Student: The target is a eukaryotic KOW domain-containing protein: MVKVSPIVSSSRRKSRAAHFKAPSDQRRVIMSAPLSKELREKYNVRSIPIRKDDEVTIVRGSNKGREGKITSVYRLKYVVHVERVTRDKANGQSVPLGIHPSNVVITKLKLDKDREDILARSKVGRELAANNKVTA

The starting design is a 66-residue minibinder: DIIRRIIRILDRIVYIVSDILQEVIERAEESDGGDDDDEEETERIIYNLSIIITTLNRIINILEAL

Predicted starting complex, target first:
């Protein structure tokens, strides 16, 4: 049984169209957020993939000016949820509001070994580019 | 200043697109157990809106540096 030959009992259009997959490199860019001016100067990095527990300020959209900690990162929806940033439904229930990572600025990073490695790799790459400006 | 006017227009567009994105996500969550064809179409729409927002913010950042 081969995967390109879907079962006969269900819609073949449904099986063939089951998965849209965004390129992983593009997803990483979409899920990255810029660092605040202070953090950019401290780490010499413009942006980083956003993570849970980072503190951010919303800088665009209807929630501009709100601050909070990232509570959830939803890679499939390309949004994050920010603490205390919610929308009220008609039934009175508050649900987390989906915020696009490009609409926020990271003001405080959650650091761990993986984050420090990412920051160090970005810093080295920036230094190498500057040193290699005269090379072919 | 023309550059500042362009930045304001782009900022308004980001606001509109971000609001549309949130409506699309909320609509998708409300339709619990929706058709698979609708889910794929929704995922494609969300991806395209996300790229638009990312691109617009990059353009605004470039213009602000001028």
């Amino acid at each position: 049984m081969v995967k390109v030959s879907p079962i006969v009992s269900s819609s073949r259009r449904k099986s063939r169209a089951a998965h849209f997959k965004a390129p992983s490199d593009q997803r990483r860019v979409i899920m990255s957020a810029p660092l605040s001016k202070e953090l950019r100067e401290k780490y010499n990095v413009r942006s980083i993939p956003i993570r849970k527990d980072d503190e951010v300020t919303i800088v665009r959209g209807s929630n501009k000016g709100r601050e909070g900690k990232i509570t959830s990162v939803y890679r499939l929806k390309y949004v994050v949820h920010v603490e205390r940033v919610t929308r009220d439904k008609a039934n009175g229930q508050s649900v987390p509001l989906g915020i696009h990572p490009s609409n926020v600025v990271i003001t405080k990073l959650k650091l761990d070994k993986d984050r420090e490695d990412i920051l160090a790799r970005s810093k080295v790459g920036r230094e190498l580019a500057a040193n290699n400006k005269v090379t072919a | 200043d023309i550059i500042r006017r362009i930045i304001r227009i782009l900022d308004r567009i980001v606001y509109i697109v971000s609001d549309i994105l949130q409506e699309v996500i909320e609509r998708a969550e409300e339709s619990d157990g929706g058709d698979d064809d609708d889910e794929e179409e929704t995922e494609r729409i969300i991806y395209n809106l996300s790229i638009i927002i990312t691109t617009l913010n990059r353009i605004i950042n470039i213009l602000e540096a001028l």

How does it sit?

Tutor: Every structure and outcome here is computed, not measured. The binder lays two helices against the target. The first forms salt bridges with target R60 and R87. The second rests Y47 among target F20, A22, Q26, I30 and Y78, then hydrogen-bonds along target H100, S102 and N103.

Student: In round one, binder Q22 touches target L97 and hydrogen-bonds to the G98 backbone, while I46 meets target K77 and Y78. Is binding gained or reduced with Q22N and I46L?

Tutor: Gained, the prediction says, making this the reference for the next round. N22 keeps the hydrogen bond and nestles against target G98, L46 keeps both neighbours, and binder S50 adds a hydrogen bond to target H100. The shorter amide may fit better.

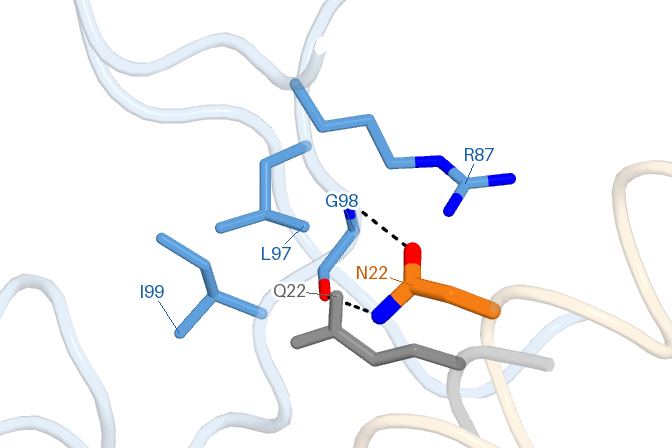
Q22N near target L97 and G98, with the old side chain gray, the new orange and the target blue. These views use one predicted model apiece and draw its polar contacts as dashes; the text follows the consensus of the predictions, so the two can differ.

Student: Rate D11E, E26K, E29G and D37N. The old acids pair with target R60, R87 and K89, K77, and K14, respectively.

Tutor: Predicted to be harmful. E11 switches to target R46, and the others lose steady contact. Giving up acids probably costs something against so basic a surface.

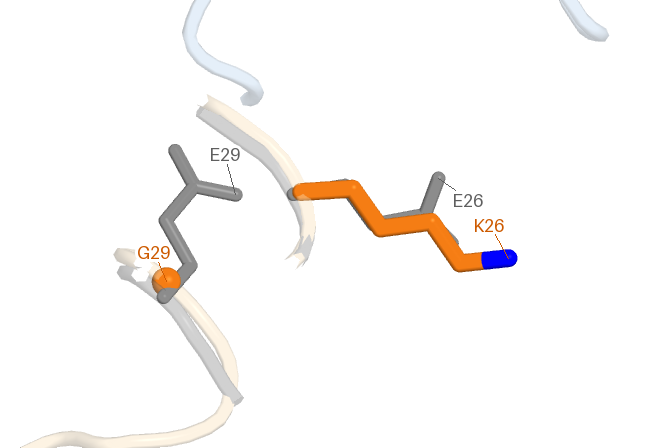
E26K and E29G, with the old binder overlaid on the new pose.

Student: I60 lies against target R60, which E64 only grazes. Do I60E and E64D improve complementarity?

Tutor: No, predicted binding worsens sharply, and the binder cannot be placed reliably. Isoleucine may cover the arginine's hydrocarbon stem better than an acid can.

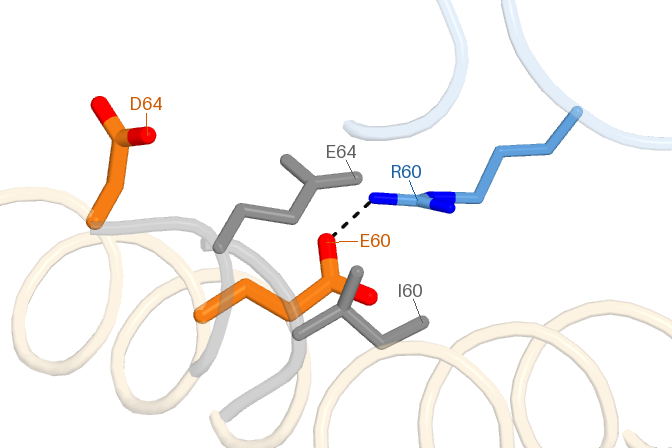
I60E and E64D beside target R60.

Student: E30 pairs with target K89, and N57 hydrogen-bonds to target R60, S102 and N103. What do E30Y and N57L do?

Tutor: They reduce modelled binding. The pose shifts, Y30 just brushes target R87, and L57 lands by target S47. Leucine's side chain cannot hydrogen-bond, which may loosen an anchor.

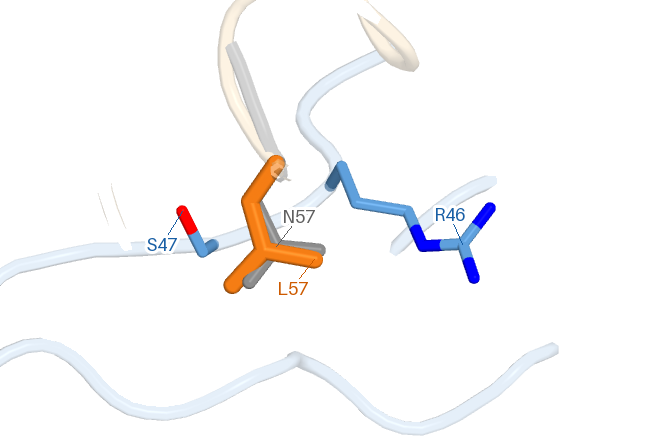
N57L near target R46 and S47, with the old binder overlaid.

Student: How would you rate E29D and S50I? E29 pairs with target K77, while S50 touches target Y78 and hydrogen-bonds to H100.

Tutor: Very harmful in the prediction, with no trustworthy pose. Isoleucine may crowd a spot suited to serine, and aspartate may fall short of the lysine.

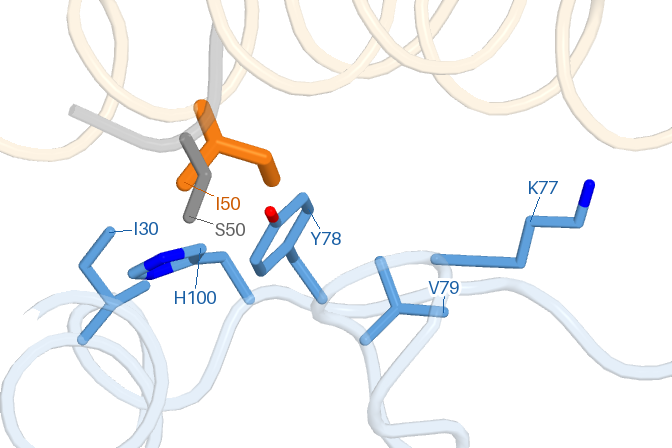
S50I among target I30, Y78 and H100.

Student: N22 and T54 hydrogen-bond to target G98 and S102, I51 meets target Q26 and I30, and E64 skims target R60. Do N22Q, I51H, T54N and E64Y improve the fit?

Tutor: No, computed binding worsens. The pose shifts, and although Q22 gains hydrogen bonds and Y64 reaches target R46, H51 and N54 hardly engage the patch around target I30. Binder D11 also loses its salt bridge. The new bonds apparently don't repay these losses.

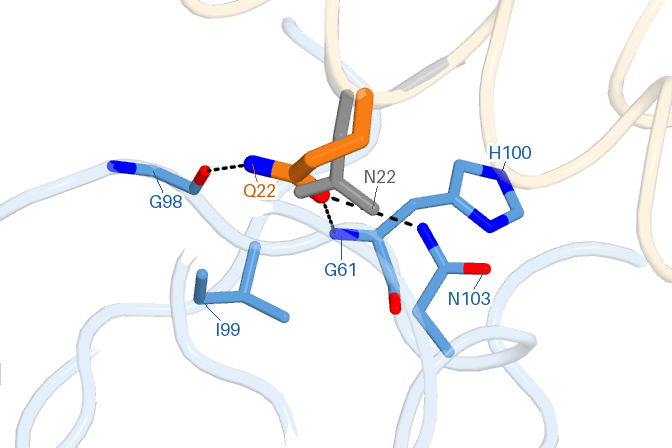
N22Q near target G98, H100 and N103, with the old binder overlaid.

Student: Y15 rests against target G61, and T54 hydrogen-bonds to target S102. Is binding gained or reduced with Y15T and T54Y?

Tutor: A gain is predicted, so both swaps enter the reference. T15 still meets target G61, while Y54 trades the hydrogen bond for contact with target V29. Covering that nonpolar side chain may help, though neither swap is isolated.

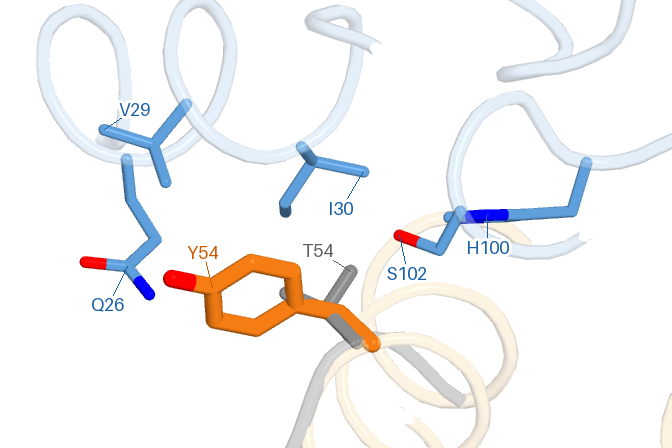
T54Y near target V29, I30 and S102.

Student: Rate E26Y and I53N. E26 has no stable partner in this reference, and I53 leans on target H100.

Tutor: Harmful, going by the prediction. Y26 reaches target K89 and N53 hydrogen-bonds to target H100 and N103, but binder S50 loses a bond to H100. That histidine may prefer a nonpolar neighbour at 53.

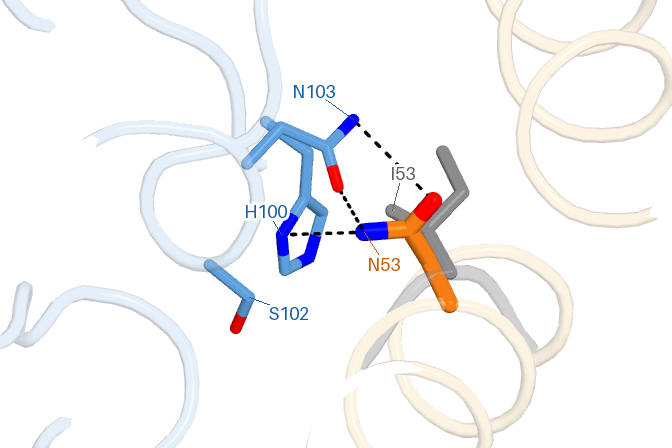
I53N beside target H100, S102 and N103.

Student: S18 hydrogen-bonds to target N103, E26 is unpaired, E43 pairs with target R27, and Y47 contacts target P23, Q26, I30 and Y78. Do S18K, E26L, E43K and Y47V improve complementarity?

Tutor: No, predicted binding is far worse, and no dependable pose emerges. Valine probably underfills the tyrosine's site, and the added lysines may be repelled by the basic target.

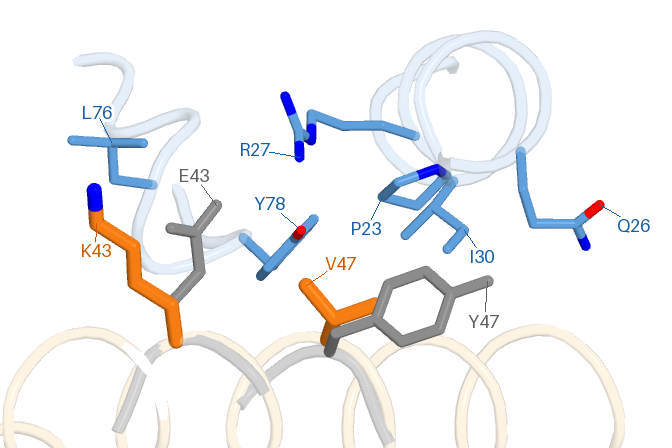
Y47V and E43K, overlaid on the earlier pose near target Q26, R27, I30 and Y78.

Student: L21 touches target V79, and Y47 has those same neighbours. What happens with L21F and Y47A?

Tutor: Modelled binding is greatly reduced. The pose shifts, and F21 adds target Y78 and H100, but A47 retains only Y78. Losing the large ring again is a plausible cause.

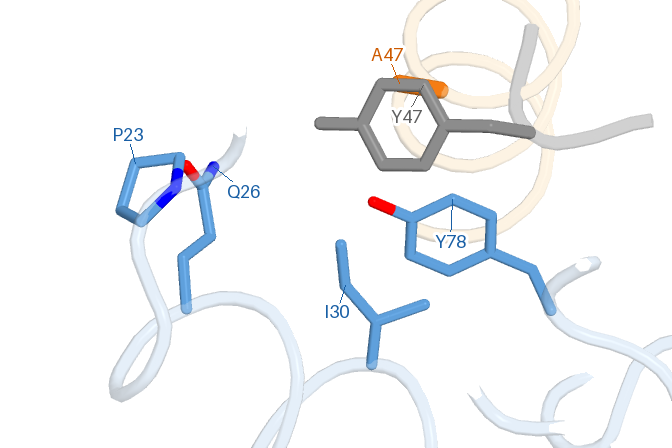
Y47A near target P23, Q26, I30 and Y78.

Student: E43 pairs with target R27, and N61 lightly touches target R60. How do E43A and N61R rate?

Tutor: Beneficial in the prediction, and both are carried forward. A43 grazes target F20, which binder E40 now contacts, while R61 sits near the like-charged target R46. With a salt bridge gone, these contacts don't readily explain the gain.

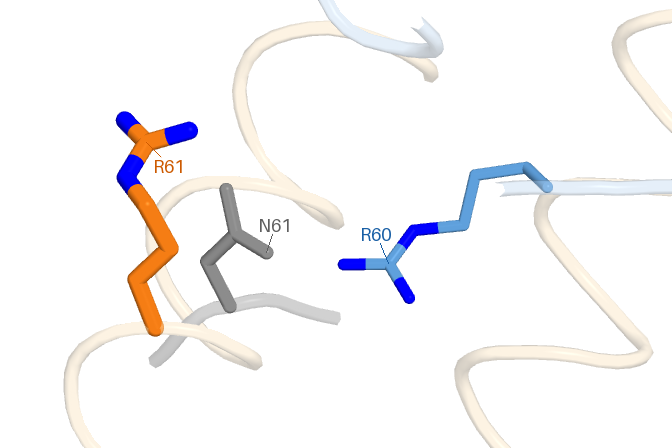
N61R beside target R60.

Student: Do D19E, E41R, N48E and I62R improve the interface? None of the old residues holds a steady contact.

Tutor: Yes, computed binding improves, and this becomes the reference. The new residues hold no steady contacts either, so the interface offers no explanation. Effects on the helices themselves are possible.

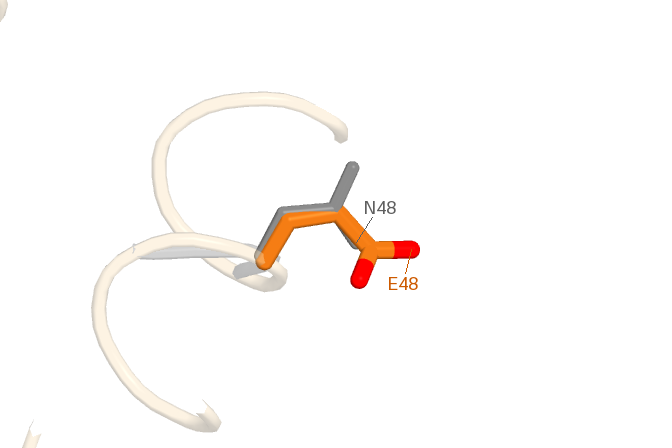
N48E, with no target residue close enough to draw.

Student: I20 and D37 also lack lasting target contacts. Is binding gained or reduced with I20L and D37E?

Tutor: Neither; it's predicted to be about the same, so the reference stays. Both swaps preserve the chemistry, and neither engages the target.

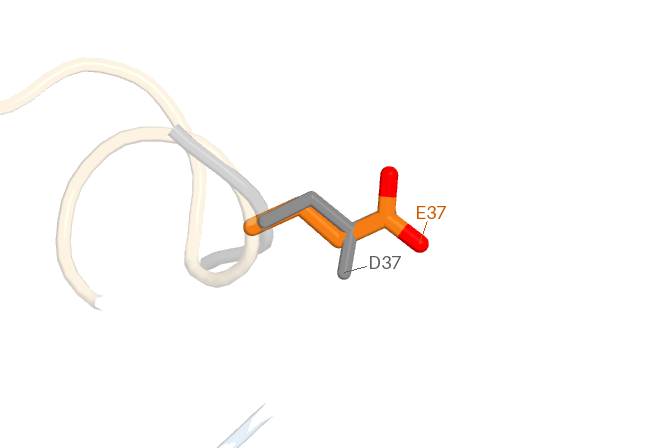
D37E, with no target residue nearby.

Student: Rate E40R and L46I. E40 touches target H19 and F20, hydrogen-bonding to the latter's backbone, and L46 meets target Y78.

Tutor: Roughly neutral in the prediction, and not kept. R40 holds only target F20, I46 adds target K77, and binder E30 pairs with target K89. Losses and gains may cancel.

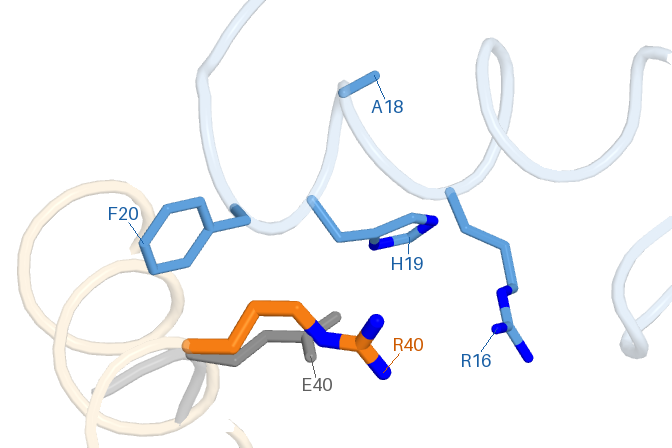
E40R near target H19 and F20.

Student: S18 bonds to target N103, E19 is free, A43 brushes target F20, and Y47 fills the site between target F20 and Y78. Do S18D, E19R, A43E and Y47F improve complementarity?

Tutor: No, predicted binding falls steeply. D18 loses the hydrogen bond, and R19 and E43 make only glancing contacts. F47 keeps all the tyrosine's neighbours, so ring packing alone isn't enough. The missing hydroxyl or the other swaps could be responsible.

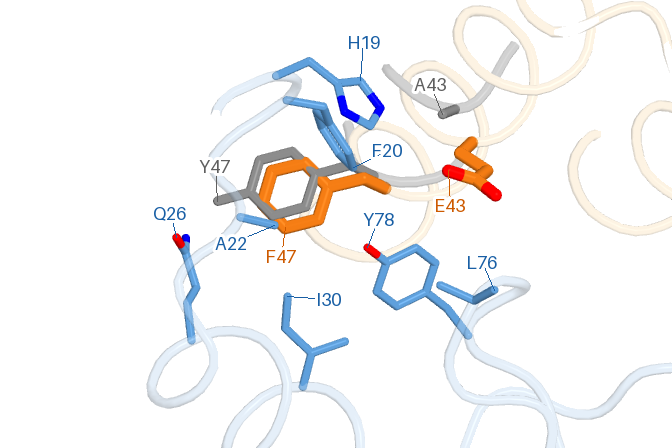
Y47F and A43E near target F20, Q26, I30 and Y78.

Student: E29 pairs with target K77, while R44, L46 and I53 touch target F20, Y78 and H100, respectively. What about E29G, R44K, L46I and I53T?

Tutor: Expected binding is reduced. The last three keep their partners, but G29 loses the salt bridge and binder E40 its hydrogen bond. Glycine may also weaken the helix.

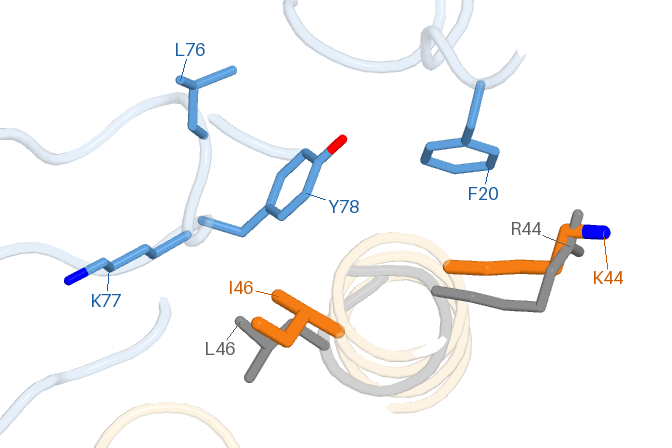
L46I and R44K near target F20, K77 and Y78.

Student: Rate E40M, L46V, I53Y and R61H. The first three positions meet target F20, Y78 and H100, while R61 touches target P34 and bonds to the S102 backbone, close to R60.

Tutor: Very harmful, as modelled. The pose is different: M40 and V46 stay with target F20 and Y78, but Y53 moves to target S102 and H61 to target R126. Tyrosine's bulk or the lost backbone bonds may dislodge the helix.

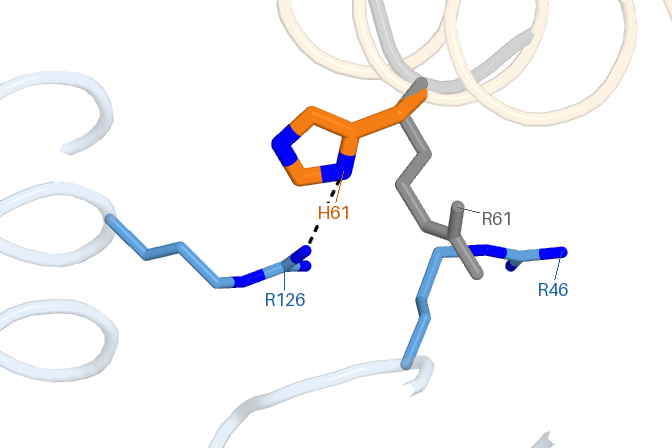
R61H near target R46 and R126, with the old binder overlaid.

Student: D11 forms a salt bridge with target R60, and I60 lies against it. Do D11Q and I60D improve the fit?

Tutor: No, predicted binding worsens. Q11 still touches the arginine, and D60 takes over the salt bridge. The arginine seems better served by an acid at 11 and nonpolar cover at 60.

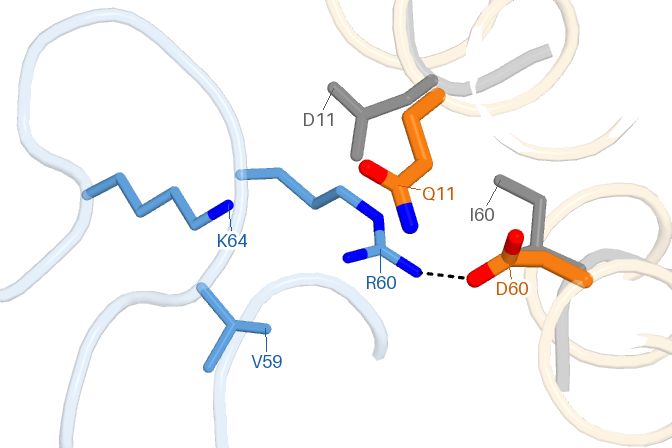
D11Q and I60D around target R60.

Student: Which design is best overall?

Tutor: The one from round twelve, predicted to bind far better than the start, with a confidently modelled interface. It carries Y15T, D19E, Q22N, E41R, E43A, I46L, N48E, T54Y, N61R and I62R: DIIRRIIRILDRIVTIVSEILNEVIERAEESDGGDDDDEERTARILYELSIIIYTLNRIIRRLEAL

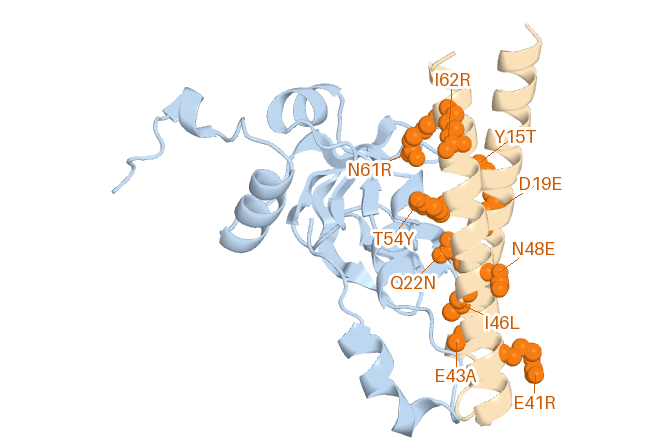
The final complex, with the target pale blue, the binder pale orange and changed side chains as orange spheres.

Student: What does this target want from a binder?

Tutor: Swaps always came in groups, so individual preferences are inferences. The predictions favor Y47 and I51 against the patch around target I30, Y54 over target V29, leucine or isoleucine at 46 against target Y78, and I53 beside target H100. They favor compact polar residues, S18, N22, S50 and N57, for hydrogen bonds along target G98 to N103. Binder acids D11, E26 and E29 suit target R60, R87 and K77, with binder I60 covering R60.

They argue against shrinking residue 47, enlarging 50, putting a charge at 18 or an acid at 60, and trading nonpolar contacts at 51 or 53 for polar side chains.